Designing a minibinder against chorismate mutase

The target is chorismate mutase from Chloroflexota.

Target sequence: MNQFRGIRGATTSDGNSQSEIEEATSELLQACISKNDVETEDIAAAIFTVSQDITAYNPATVARKRLNWNFVPLLDVYQAPISSDLKYCIRVLLLVNSNKSQEELSKNFQYLKNAKHLREN

Starting binder sequence: GYVTKKVNERYPKGNKSDGEVEAEAEEIIRKALARRARRAYGVEVPPEEAQAYLEEYAGATVEVSVDPADDPDGKYLDINITVTEPEQQ

Modelled complex:
Amino acid sequence: MNQFRGIRGATTSDGNSQSEIEEATSELLQACISKNDVETEDIAAAIFTVSQDITAYNPATVARKRLNWNFVPLLDVYQAPISSDLKYCIRVLLLVNSNKSQEELSKNFQYLKNAKHLREN
Amino acid sequence: GYVTKKVNERYPKGNKSDGEVEAEAEEIIRKALARRARRAYGVEVPPEEAQAYLEEYAGATVEVSVDPADDPDGKYLDINITVTEPEQQ
């Protein structure tokens, strides 16, 4: 029984260059889909946030142009300035169709690099 | 007729070794085929057995390609999986 589910992920970029943002975003998205048994066709939407120090490239553009997420609705959103102290932080919320429970998926949310501490918050 | 399911995945290989990339690509392919077996036939099979299950049980043809992506930095691979199954009748 497929149901509407959420998958969260977060990582940090090494800096504010296009290539650094591409590498961090691509790694994060690949981890999110591979660890949770999700195909891009199952993704109803992807919502990204970036910290203020990321200005050179949009994570949604990485998904579309580098990972070929051509049919996934993508949205970049500013991160609320009071919600994180991490430098170069990229967060994603994937809205998916899945037959896994929300509790099971929550055990595989992906917190990479310096974002590993966000799991507990 | 036939029913065709395609899975296209662009894999960010980055600067990983050839062996590391090959192992990861094989795992992606095996997991996608196991997912197809579950979705099409309701069967949970180990990833390493999924291709044999689809080919032997369902009469499927499985085609896989792993090619460099059309990207100037050479940091991505295209993994394409096609499973073609005869319709049940």

All structures and outcomes here are computed predictions, and none has been checked by experiment.

Trial 1. The V7→W + R39→K + D78→E variant is predicted to engage the target less strongly than the incumbent, here the starting design. In the incumbent, V7 on the binder's first strand rests against target E39, and R39 on its first helix forms salt bridges with target E39 and D42. Binder D78, on the third strand, has no lasting contact. The variant cannot be placed reliably, so its contacts are unknown. A bulky tryptophan might crowd the site, or lysine might bridge two carboxylates less well than arginine.

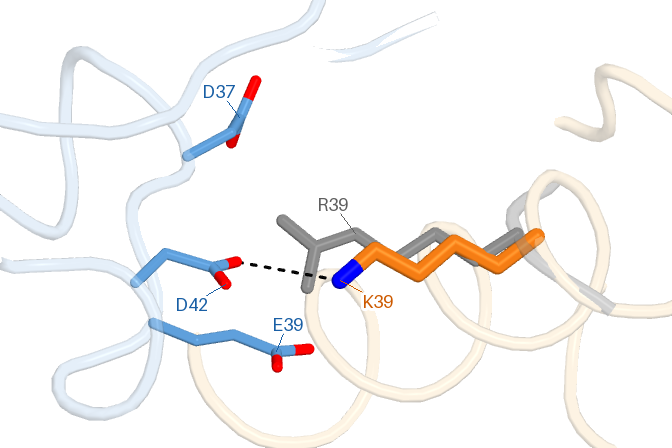
Binder R39→K is shown near target D37, E39 and D42, with the old side chain gray, the new one orange and target residues blue. Throughout, dashed lines are the polar contacts of just the one model drawn; the description keeps to bonds found in a majority of the models.

Trial 2. E9→Q + R35→H + Y76→Q is a predicted loss for binding. Beforehand, strand residue E9 hydrogen-bonds to target Q30, and helix residue R35 pairs with the acidic target loop residues D37 and E39. Binder Y76, on the third strand, hydrogen-bonds to target S26 and lies against R66 and L67. No dependable pose emerges for the variant. Losing a positive charge and an aromatic ring could each matter, but their effects cannot be separated.

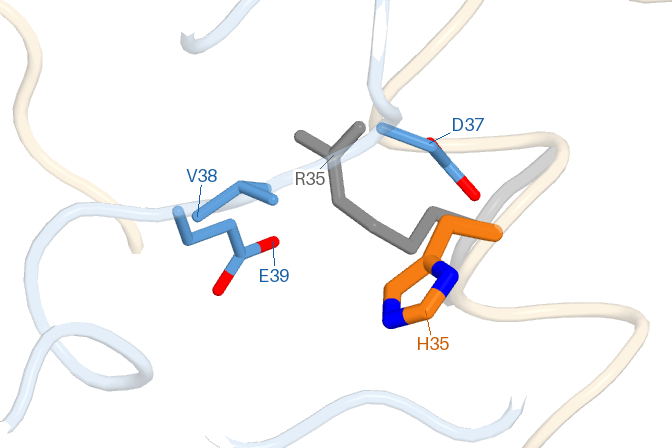
Binder R35→H is shown near target D37, V38 and E39, with the variant laid onto the earlier pose.

Trial 3. Under R10→Y, interaction with the target is expected to be disfavoured. The binder's arginine, on the first strand, lies against target L67, while the tyrosine variant has no trustworthy placement. Arginine's flexible, partly hydrocarbon chain may fit beside the leucine in a way that a rigid ring cannot.

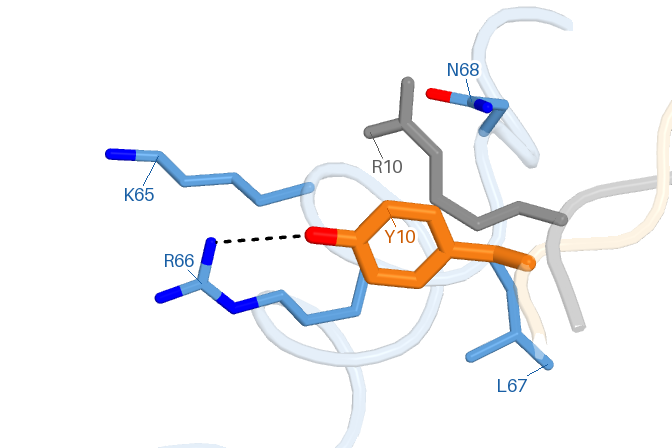
Binder R10→Y is shown beside target K65, R66, L67 and N68.

Trial 4. With V7→I + R35→H + R39→D, the binder may well bind less avidly, according to the prediction. All three original side chains meet target E39, and the arginines also pair with target D37 and D42, respectively. The variant's pose is uncertain. Charge is a plausible cause, since histidine is mostly neutral and aspartate would repel this acidic patch, although no substitution is tested alone.

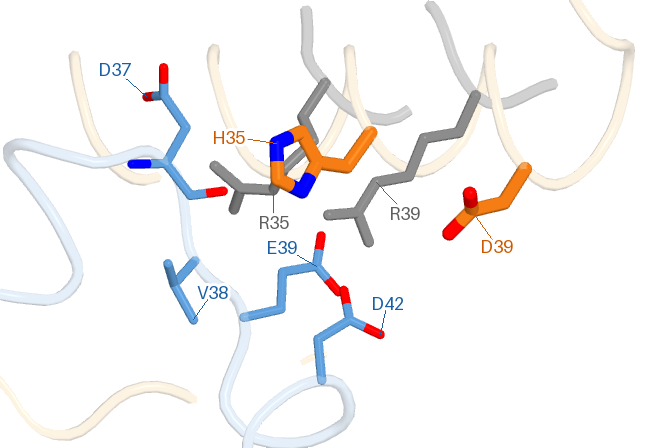
Binder R35→H + R39→D is shown with target D37, V38, E39 and D42.

Trial 5. The R39→A variant is modelled as engaging the target less strongly than the incumbent does. Alanine has neither the charge nor the reach to keep the salt bridges to target E39 and D42, and the binder no longer settles convincingly on the target. This single substitution suggests that the arginine matters in its own right, consistent with the earlier variants carrying lysine or aspartate here.

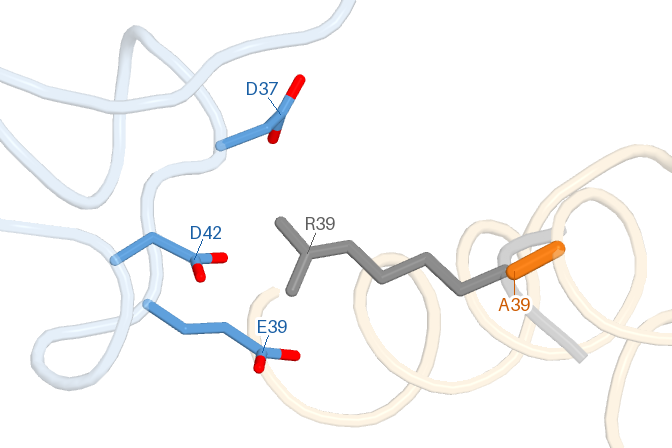
Binder R39→A is shown near target D37, E39 and D42.

Trial 6. V7→R + E9→D + R35→K is a computed loss for binding. The original residues supply packing on target E39, a hydrogen bond to Q30 and salt bridges to D37 and E39, respectively. The variant yields no reliable arrangement to compare with these. Although it adds positive charge near an acidic loop, side-chain length and shape may count as much as charge. The starting design remains the incumbent.

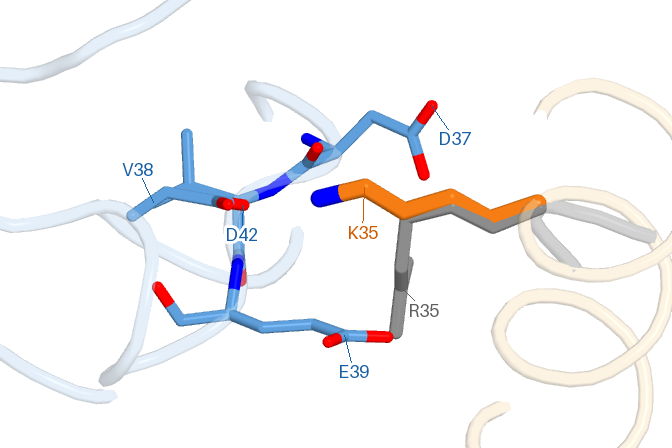
Binder R35→K is shown near target D37, E39 and D42, with the variant laid onto the earlier pose.

Trial 7. Under E9→Q, interaction with the target is predicted to be favoured. Both side chains hydrogen-bond to target Q30, so the contacts alone do not explain the gain. A neutral amide may be more comfortable than a carboxylate against this acid-rich surface. The substitution is carried forward, and its success alone suggests that the loss in trial 2 involved the accompanying changes.

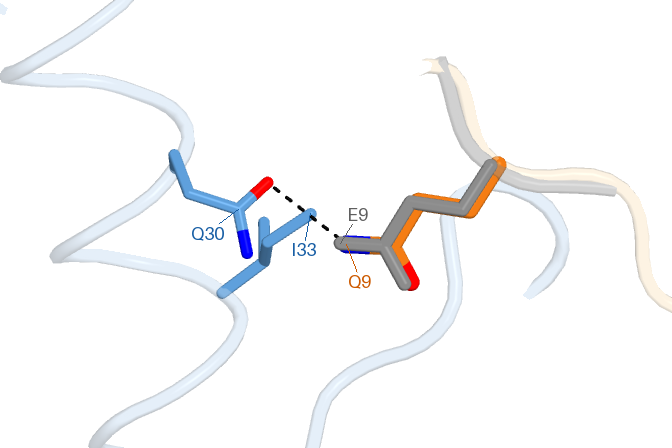
Binder E9→Q is shown with target Q30 and I33.

Trial 8. With Q9→E + R38→L + D71→N, the binder is expected to bind far less avidly. In the incumbent, Q9 hydrogen-bonds to target Q30, helix residue R38 grazes target D37 and N99, and loop residue D71 just brushes target R66. The variant has no credible pose. It reverses the previous gain and removes two charges near oppositely charged target residues, and any of these changes could contribute.

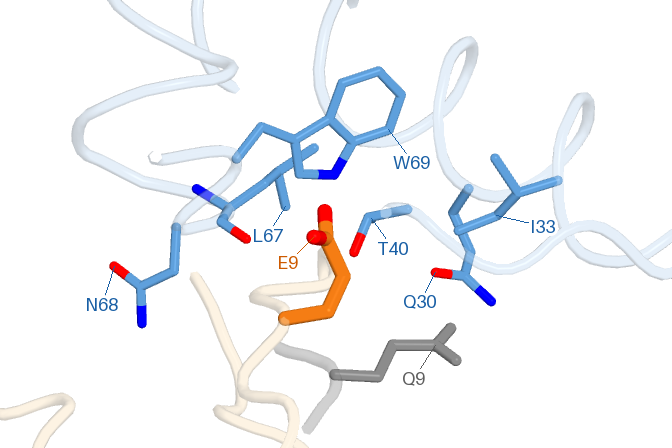
Binder Q9→E is shown near target Q30, I33 and L67, with the variant laid onto the earlier pose.

Trial 9. The Y11→F variant is predicted to engage the target about as strongly as the incumbent does. Either ring, projecting from the binder's first strand, sits against target Q30. The tyrosine hydroxyl therefore seems dispensable, with the ring providing the useful surface. The incumbent keeps Y11.

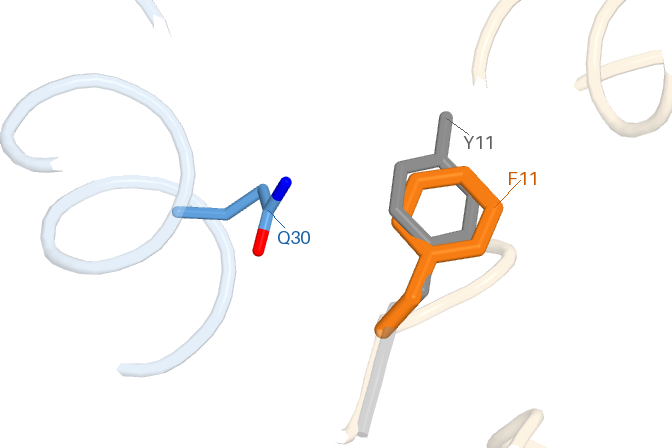
Binder Y11→F is shown beside target Q30.

Trial 10. P12→F is a large predicted gain for binding. Proline, on the binder's first strand, touches target S26, Q30 and L67. Phenylalanine instead lies along target helix residues E23, S26 and E27, and its backbone hydrogen-bonds to Q30. The ring probably covers more of the helix, and replacing proline also frees a backbone NH for hydrogen bonding. Elsewhere, binder R35 gains a hydrogen bond to the backbone of target D37, and binder D71 gains a salt bridge to target R66, while Q9 loses its bond to Q30. This variant becomes the incumbent.

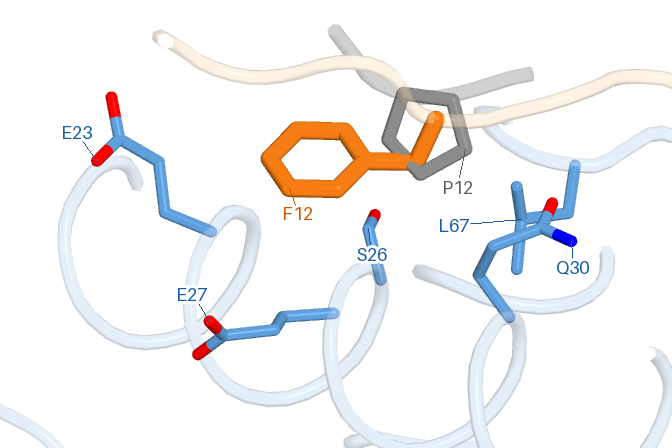
Binder P12→F is shown with target E23, S26, E27, Q30 and L67.

Trial 11. Under K31→N + D71→E + E87→K, the modelled interaction is favoured. Binder helix position 31 contacts target D37 before and after, loop position 71 keeps its salt bridge to target R66, and loop position 87 makes no persistent contact in either form. Binder R10 gains a hydrogen bond to the backbone of target R66, while R35 stops packing against D37 but stays paired with it. Glutamate's extra reach may let the binder sit better, but no single substitution can be credited. All three are carried forward.

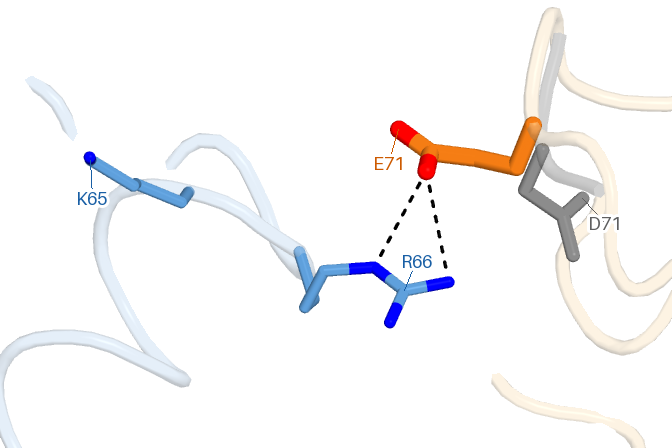
Binder D71→E is shown with target K65 and R66.

Trial 12. With Y11→R, predicted binding is much less avid. Arginine still lies against target Q30, but three other contacts disappear: binder V7 with target E39, R10 with the backbone of R66, and R38 with N99. Since phenylalanine is tolerated here, an aromatic ring may help hold the strand in a position that supports the wider interface. Y11 stays.

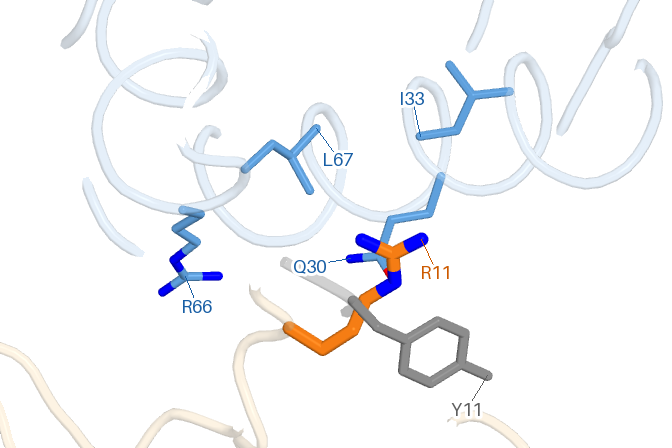
Binder Y11→R is shown near target Q30, I33, R66 and L67.

Trial 13. The R35→Y variant is computed to engage the target far less strongly than the incumbent does. Binder R35 forms salt bridges with target D37 and E39, hydrogen-bonds to the D37 backbone and packs against E39. Tyrosine merely rests against target D37, N99 and K100, and binder N31 loses contact with D37. The new packing apparently cannot replace a charged network, so the arginine is retained.

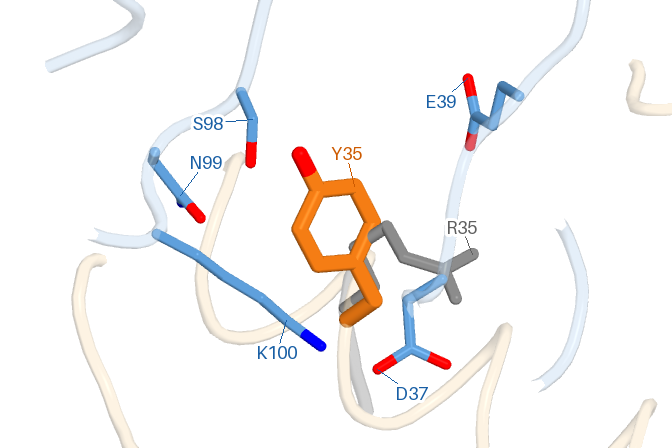
Binder R35→Y is shown near target D37, E39, N99 and K100, with the old binder laid onto the new pose.

Trial 14. F12→Y is essentially binding-neutral in the prediction. Tyrosine keeps the packing on target S26 and E27 and the backbone hydrogen bond to Q30, though it loses contact with E23. The shared ring and backbone seem to do the work, with no evident benefit from the hydroxyl. The incumbent keeps F12.

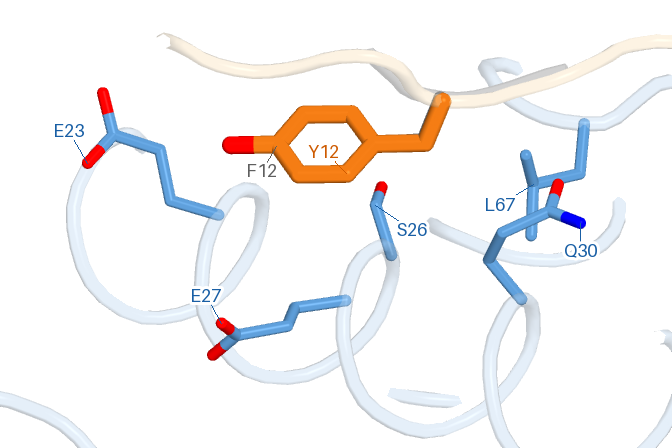
Binder F12→Y is shown with target E23, S26, E27 and Q30.

Trial 15. Under A25→V, interaction with the target is expected to be about the same. Neither residue at this position on the binder's first helix makes sustained contact with the target, which probably explains why the added bulk matters so little. The substitution is not kept.

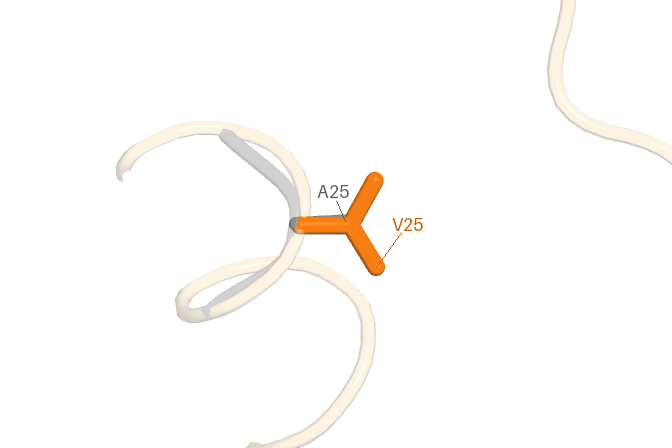
Binder A25→V is shown, with no target residue close enough to be drawn.

Trial 16. With R35→V, the binder may well bind far less avidly, by the computed outcome. Valine only skims target E39, giving up arginine's salt bridges and its hydrogen bond to the target backbone. Binder V7 also loses contact with E39, and a new hydrogen bond from binder N31 to target D37 does not make up the difference. Together with the tyrosine result, this points to a need for a long, positively charged side chain here.

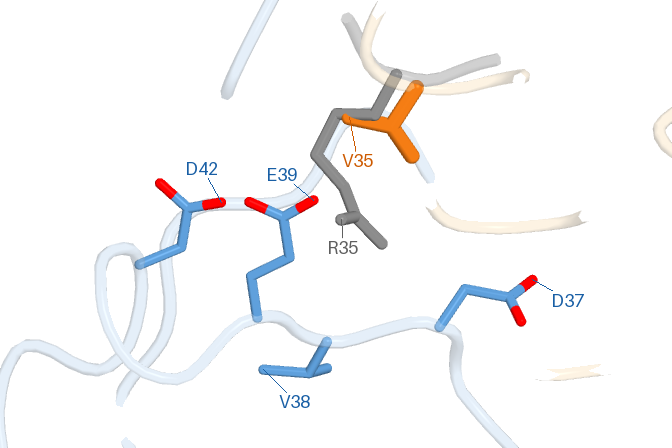
Binder R35→V is shown near target D37, V38, E39 and D42.

The best design overall is the incumbent from trial 11, carrying E9→Q + P12→F + K31→N + D71→E + E87→K. Its predicted binding is far better than that of the starting design, and its interface is modelled with confidence.

Final binder sequence: GYVTKKVNQRYFKGNKSDGEVEAEAEEIIRNALARRARRAYGVEVPPEEAQAYLEEYAGATVEVSVDPADEPDGKYLDINITVTEPKQQ

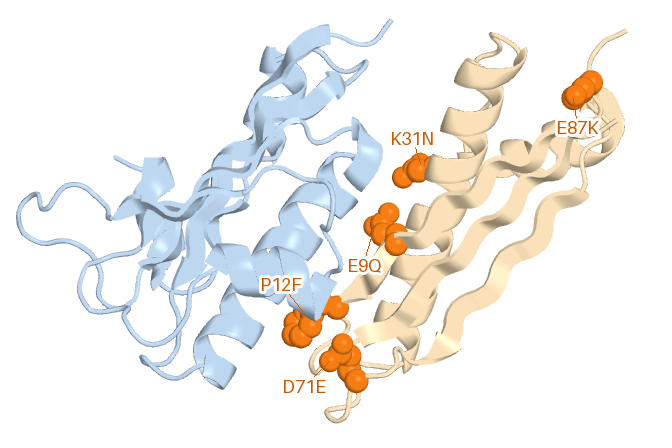
The final complex is shown with the target pale blue, the binder pale orange and the side chains that differ from the start as orange spheres.

The predictions favour a binder that combines aromatic packing with well-placed charges. Against the target helix running from E23 to Q30, they favour phenylalanine or tyrosine at binder positions 11 and 12, and glutamine over glutamate at position 9. At the target's acidic D37, E39 and D42, they favour arginines at binder positions 35 and 39, with V7 packing alongside. Lysine at either arginine position appears only in poorer variants with several substitutions, so its own effect is unresolved.

Around target R66 and L67, the favoured design uses R10 and Y76 for packing, with Y76 also hydrogen-bonding to target S26. Binder E71 and D73 pair with target R66, and binder K75 pairs with target E23, though these salt bridges are not tested individually. The predictions argue against proline at binder position 12, arginine at 11, tyrosine at 10, and trading the arginine at 35 or 39 for an uncharged side chain.